# Editing a nanobody against a pyridoxamine 5'-phosphate oxidase family protein

The target was a pyridoxamine 5'-phosphate oxidase family protein from Gemmatimonadota.

Target sequence: MHDESHRDGIEKVAELVKDIRTAMLVTQDEQGNLHSRPMGTSEAPFDGSIWFFTPADSSKVTEIAQHPRVNVAYASPSSESYLSLSGTAEVIDDRAKIRELWSPILKAWFDSAEDPNIRLIRVDVDEAEYWDTPGGKVASLIGLVKGMVIGKGADQNNDHGTVRI

Starting nanobody, numbered sequentially along the chain: QVQLQESGGGLVQAGGSLRLSCAASGTIFSTDAFGWYRQAPGKEREFVATINWGGKAHYADSVKGRFTISRDNAKNTVYLQMNSLKPEDTAVYYCAVATLEALWPQYWGQGTQVTVSS

This is the structural model for those sequences.
């Protein structure tokens, strides 16, 4: 269920994702070690899920199948904006969705959206935490997000918040 | 870390040609691909061409037959030969490197202006 504060927080996350070119996807291997790697940033508006392409034989596919809790982190030092998305990942073979999200750069590795070696990772985000400085120049702001509205004094110098989705 | 520097942009009459170059510094892996994108004023950045390590190229329909992407792996340099230029090709052209792990452009150049006058 969404209310006004949830929608405001989701819109904030969508704005931050739009401006950040690189995301780090964090997964867990069989031994419990965390691994992260850069993943492409979609220009599609954030609606509660983050989508990535992956080759079917990638180690992250196996890791997600065994340990679906993941984190997706965005960082833009130039705008002093940072985002942590926690959620549940699923590896998906949905040809309609692959065609919808298809990017021509993928032709470097795949002949078409029909290539059986293409998979999607869908991360269903259930918590988003962000740090942002409005205008990118001055920090002394409080980001308010449902579930993490900490007293003003604790985060007075940074725009910081958490969104449960 | 990869840095990209484009060159070769400029002003050209319609029907003319230009050759863009993009020199990469840093490590380029054989699983990486180069791409060219462009952005006209007031428009979204759009794909132009990509080339993988083996030289396999793919083009946007709007430039197919007129533009040719090529690469020199020894020099970590990619080229875009643009022939039969049209005013609609006017844009800032960006070089990009996409990695296999990300399957998306991860590194971008600063861009070079191409202006095609009628």
């Amino acid at each position: 269920m969404h209310d006004e504060s949830h929608r405001d927080g989701i819109e904030k996350v969508a704005e931050l994702v739009k401006d950040i070119r690189t995301a780090m996807l964090v997964t867990q291997d069989e031994q419990g070690n965390l691994h992260s790697r850069p993943m492409g940033t979609s220009e599609a508006p954030f609606d509660g899920s983050i989508w990535f392409f992956t080759p079917a034989d990638s180690s992250k596919v196996t890791e997600i199948a065994q340990h679906p809790r993941v984190n997706v982190a965005y960082a833009s030092p130039s705008s002093e904006s940072y985002l942590s998305l926690s959620g549940t990942a699923e590896v998906i073979d949905d040809r309609a969705k692959i065609r919808e999200l298809w990017s021509p750069i993928l032709k470097a590795w795949f002949d078409s959206a029909e290539d059986p070696n293409i998979r999607l990772i869908r991360v269903d985000v259930d918590e988003a935490e962000y740090w942002d400085t409005p205008g990118g120049k001055v920090a002394s702001l409080i980001g308010l997000v449902k579930g993490m509205v900490i007293g003003k004094g604790a985060d007075q110098n940074n725009d910081h918040g958490t969104v449960r989705i | 870390q990869v840095q990209l520097q484009e060159s070769g942009g400029g002003l050209v009459q319609a029907g003319g040609s230009l050759r863009l170059s993009c020199a990469a510094s840093g490590t380029i892996f054989s699983t990486d691909a180069f791409g060219w994108y462009r952005q006209a004023p007031g428009k979204e950045r759009e794909f132009v061409a990509t080339i993988n390590w083996g030289g396999k190229a793919h083009y946007a329909d709007s430039v197919k037959g007129r533009f040719t992407i090529s690469r020199d792996n020894a020099k970590n340099t990619v080229y875009l030969q643009m022939n039969s230029l049209k005013p609609e090709d006017t844009a800032v052209y960006y070089c990009a490197v996409a990695t296999l792990e990300a399957l998306w452009p991860q590194y971008w150049g600063q861009g070079t202006q191409v202006t095609v006058s009628s």

All structures and effects on binding described here were computed, not measured.

## Step 1: L100R

With L100R, the nanobody was expected to be a much stronger binder than the starting design. In CDR3, the leucine had packed against target W109. The arginine kept that contact, reached target P55 and formed a salt bridge with D57 in a target loop. Arginine probably suited the spot because its long stem can lie against rings while its charged tip meets an acid.

The pose also shifted: binder E101 gained a hydrogen bond to target S58, while binder A102 lost its backbone bond to target G40. This design became the incumbent.

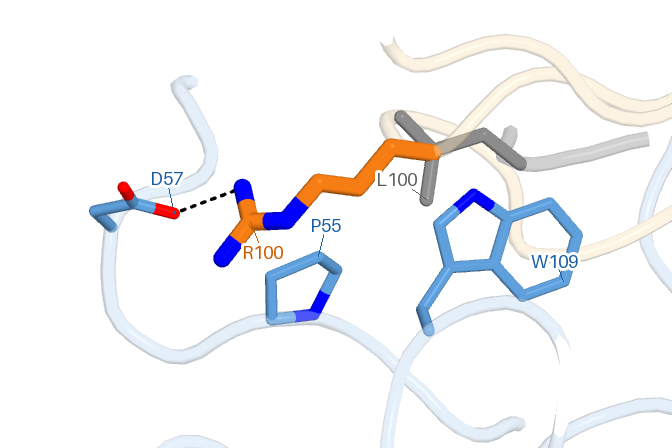
L100R beside target P55, D57 and W109, with the old side chain gray, the new one orange and target residues blue. These views use one predicted model apiece and draw its polar contacts as dashes; some don't hold up in repeat predictions, and the text doesn't count them.

## Step 2: A98H

A98H scored far below the incumbent and was dropped. Both alanine and histidine at this CDR3 position touched W109, on a target helix. With histidine, however, binder T31 lost its backbone hydrogen bond to W109 and binder E101 lost its bond to target S58, although binder L103 gained one to W109. The bulkier ring may have disturbed how the loops sat around the tryptophan.

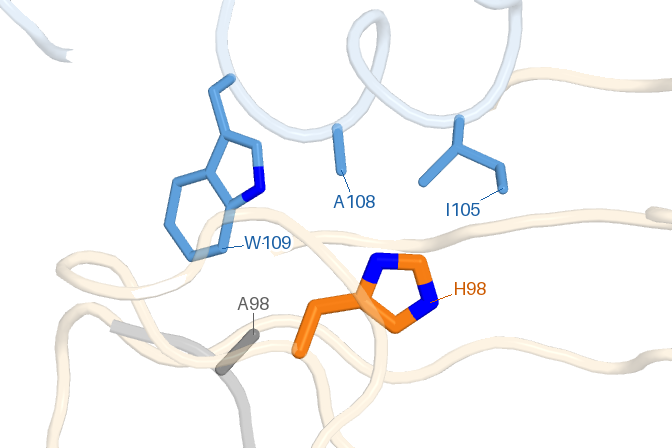
A98H with target I105, A108 and W109.

## Step 3: E101D/L103Y

The CDR3 pair E101D/L103Y was expected to be a much weaker binder. The glutamate had made a salt bridge with target K60 and hydrogen bonds to S58 and K60; the shorter aspartate only rested against target R37. The tyrosine touched the same largely hydrophobic target pocket as the leucine: F53, T54, P55, L106, W109 and F110. The pose moved, and binder R100 lost its salt bridge to target D57. Shorter reach at 101 and extra bulk at 103 were both plausible causes, and neither edit was kept.

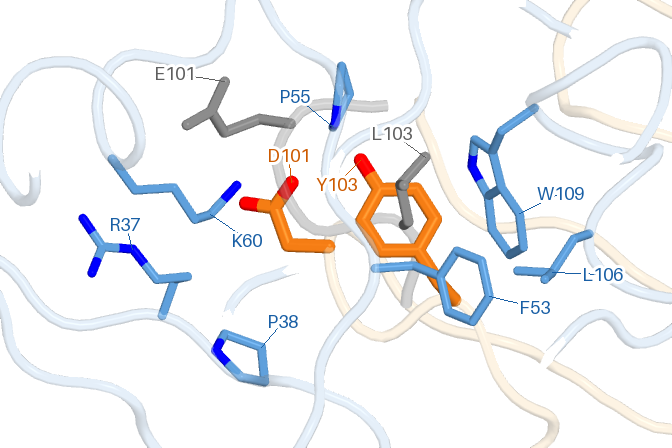
E101D/L103Y among target R37, F53, K60, L106 and W109.

## Step 4: F29S/Q106I

F29S/Q106I scored above the incumbent and replaced it. Position 29, in CDR1, had no consistent target contact before or after. In CDR3, isoleucine packed against P38 on a target strand, as glutamine had, and a nonpolar side chain may be the better partner for a proline ring.

Elsewhere, binder A98 gained contact with target I105 and binder E101 a salt bridge with target R37, while hydrogen bonds to target K107 and T22 disappeared. Neither edit was tested alone, so the credit could not be assigned.

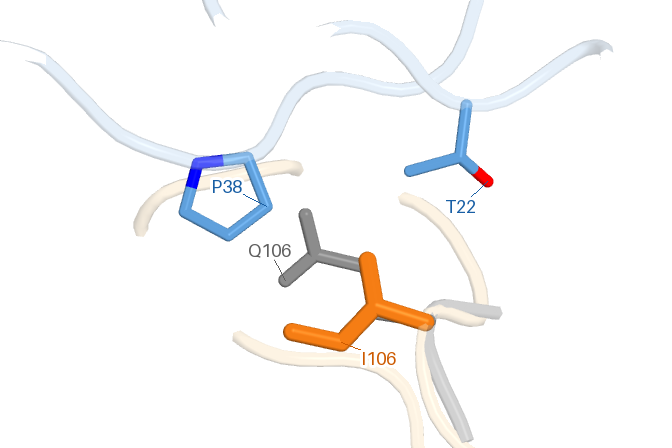
Q106I near target T22 and P38, with the old binder laid onto the new pose.

## Step 5: L103T/I106K

A much weaker binder was predicted for L103T/I106K, which was discarded. The threonine gave up the leucine's pocket and instead hydrogen-bonded to the backbone of target P38 and G40. The lysine lost the isoleucine's contact with P38 and found no stable partner. As the pose changed, binder T31 and A33 lost their contacts with target W109, and framework F47 left target P104. The new polar bonds apparently could not make up for the lost nonpolar packing.

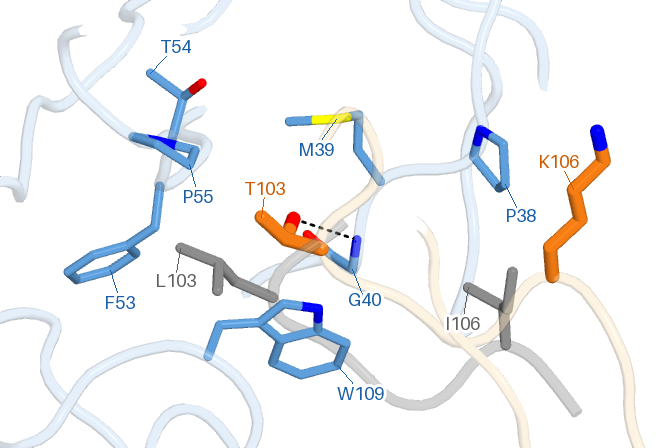
L103T/I106K with target P38, G40, F53 and W109.

## Step 6: L103V/P105D

L103V/P105D fell far below the incumbent, and the complex could not be modelled with confidence. In the incumbent, L103 sat in the pocket and P105, also in CDR3, only grazed target T22 and I105. Valine may have been too short for the pocket, or replacing the rigid proline with an acid may have unsettled the loop. There were no reliable new contacts to check either idea against.

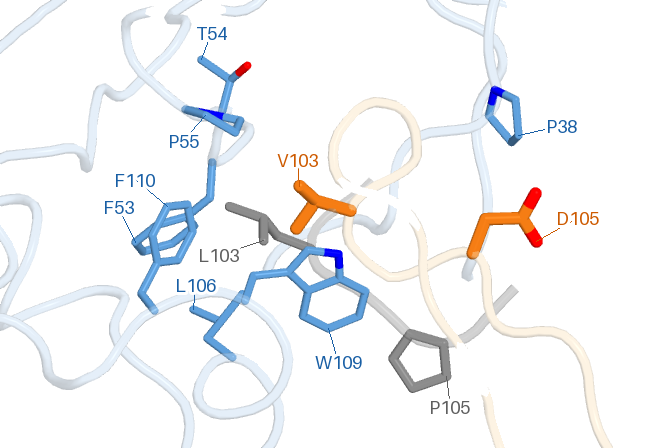
L103V/P105D with target F53, L106, W109 and F110.

## Step 7: A98P

The incumbent stayed in place after A98P, which scored far below it. Alanine had touched target I105 and W109, whereas proline touched only W109. Binder Y37 and W104 picked up contacts with I105, but binder N52 lost its hydrogen bond to the backbone of target A108. Proline restricts the backbone and has no amide hydrogen to donate, so it may have distorted the base of CDR3.

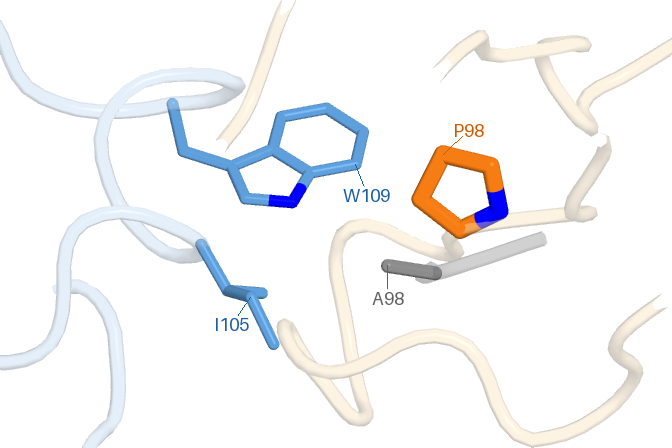
A98P against target I105 and W109.

## Step 8: A33Y/E101G

A33Y/E101G was expected to be a far weaker binder and was set aside. Its placement on the target was too uncertain to read. Glycine removed the side chain that had paired with target R37 and K60 and bonded to S58. In CDR1, tyrosine put a large ring where alanine had lain against target W109. Either the lost charge or crowding could have been responsible.

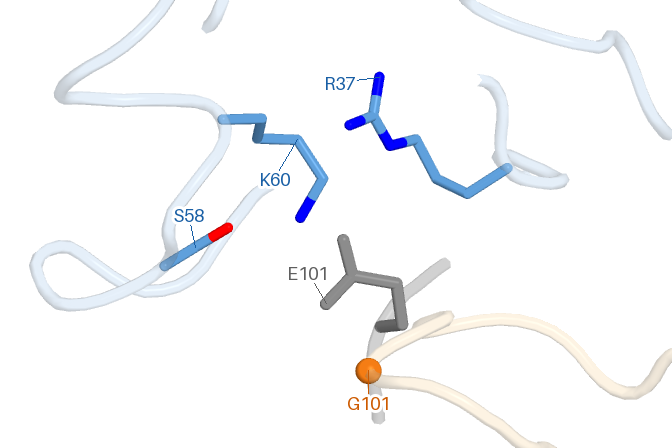
E101G near target R37, S58 and K60.

## Step 9: A98R

A98R also scored far below the incumbent, and no dependable pose emerged. A long, charged side chain had replaced a methyl group tucked against target I105 and W109. Taken with histidine and proline, this suggested a tight space that suited alanine's small size and ordinary backbone.

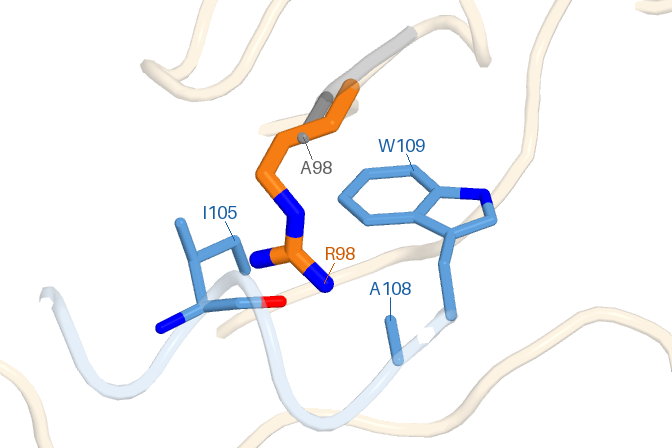
A98R by target I105, A108 and W109, with the variant laid onto the earlier design's pose.

## Step 10: L103D

On its own, L103D gave what was expected to be a much weaker binder. Of the leucine's pocket contacts, aspartate retained only target F53. The pose shifted, and binder E101 lost its salt bridge with target R37. This edit isolated the importance of position 103, probably because a short, charged group neither fills a greasy pocket nor sheds its water cheaply. Leucine stayed.

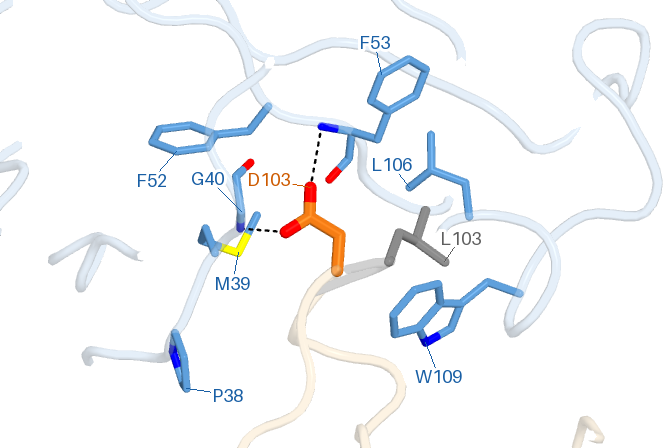
L103D with target F53, L106 and W109.

## Step 11: T99K/R100L

Combining T99K/R100L in CDR3 put the design far below the incumbent, without a trustworthy model of the complex. The threonine had only brushed target W109. Restoring leucine at 100 removed the charge that paired with target D57, so the result agreed with step 1, though the lysine may have added a penalty of its own. Both edits were dropped.

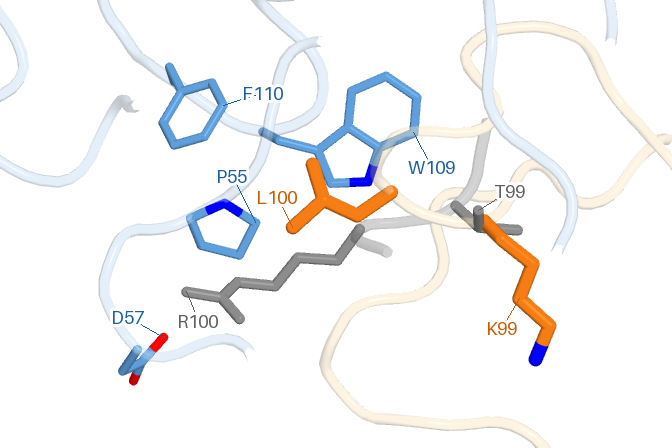
T99K/R100L beside target P55, D57 and W109.

## Step 12: A102K

The A102K variant was expected to be a far weaker binder and was not kept. No convincing pose was found for it. The CDR3 alanine had lightly touched target P38, M39, G40 and F53, yet light contact need not mean spare room. Lysine may have been too large to lie along that strand, or been repelled by nearby target R37.

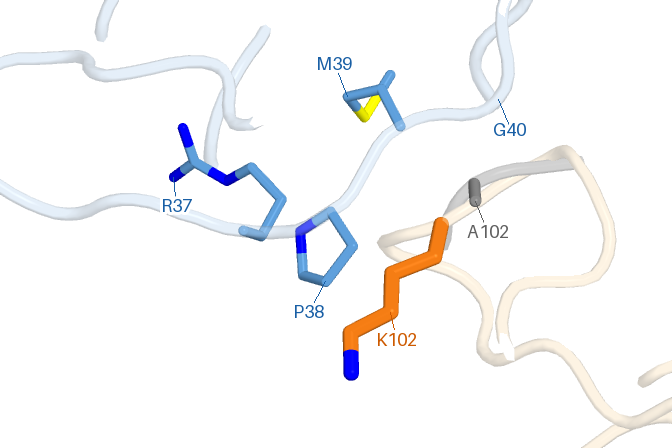
A102K along target R37, P38, M39 and G40.

## Step 13: N52Y/P105I

N52Y/P105I scored far below the incumbent, which was retained. In CDR2, asparagine had both packed against target A108 and hydrogen-bonded to its backbone. Tyrosine touched A108 and W109 but lost the bond. Isoleucine at 105 skimmed target T22 and I105, just as proline had. The missing bond or a looser CDR3 might have mattered, but with new contacts forming to target K107 and M39, the size of the drop was not well explained.

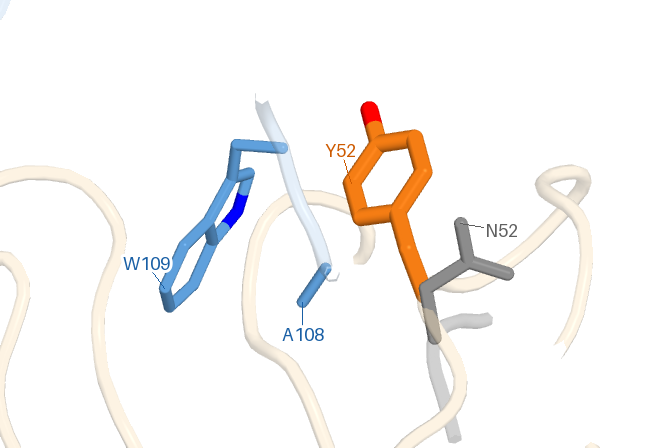
N52Y with target A108 and W109.

## Step 14: T99L/L103I

Though chemically mild, T99L/L103I was predicted to be a much weaker binder and was rejected. Leucine at 99 made only glancing contact with target P38 and W109. Isoleucine at 103 kept most of the pocket but missed target L106. Binder F47 also lost its contact with target I105, N52 its bond to target A108, and E101 its salt bridge with target R37. The pocket may be sensitive to where a side chain branches, although T99L could have contributed.

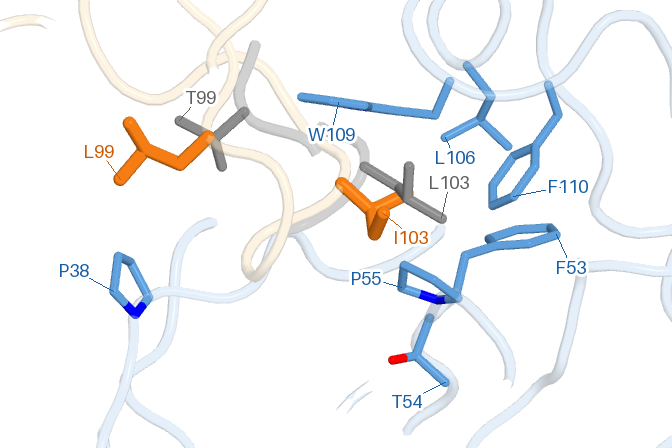
T99L/L103I with target P38, F53, L106 and W109.

## Step 15: T99I

T99I scored above the incumbent and was carried forward. The threonine had brushed target W109, and the isoleucine touched both W109 and P38 only lightly. Binder A102 gained packing against target M39 and binder W104 a hydrogen bond to the backbone of target T41, while binder A33 lost contact with W109. Isoleucine keeps threonine's branching next to the backbone but is nonpolar, so it may have helped indirectly by settling CDR3.

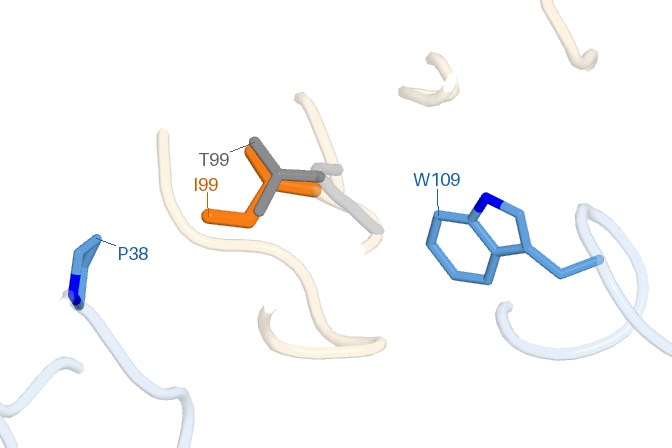
T99I near target P38 and W109.

## The resulting design

The best design overall carried F29S/T99I/L100R/Q106I. It had a confidently modelled interface and was expected to be a much stronger binder than the starting nanobody.

Final sequence: QVQLQESGGGLVQAGGSLRLSCAASGTISSTDAFGWYRQAPGKEREFVATINWGGKAHYADSVKGRFTISRDNAKNTVYLQMNSLKPEDTAVYYCAVAIREALWPIYWGQGTQVTVSS

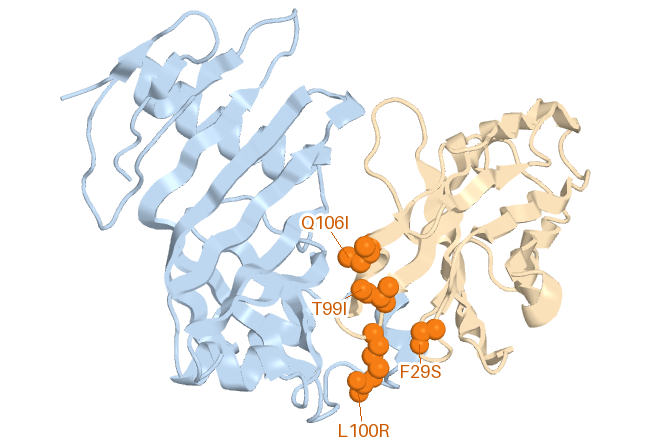
The whole final complex, with the target pale blue, the binder pale orange and side chains that differ from the start as orange spheres.

## What this target wants from a binder

The predictions favored a CDR3 that fitted closely around target W109 and the neighboring pocket. Binder position 103 did best with leucine, reaching target F53, L106, W109 and F110. At the pocket's polar edge, the preferred residues were arginine at 100, paired with target D57, and glutamate at 101, reaching target S58 and K60.

Alanine was favored at binder positions 98 and 102. Isoleucine suited 99 and, on less direct evidence, 106, both near target P38. Outside CDR3, the best model retained hydrogen bonds from binder T31 to target W109 and N52 to target A108, framework F47 against target P104 and I105, and a salt bridge from binder K56 to target D111.

The predictions argued most clearly against bulk or proline at 98, lysine at 102 and an acid at 103. Other replacements for L103, and changes to N52, E101 or P105, also fared badly, but were only tried in pairs.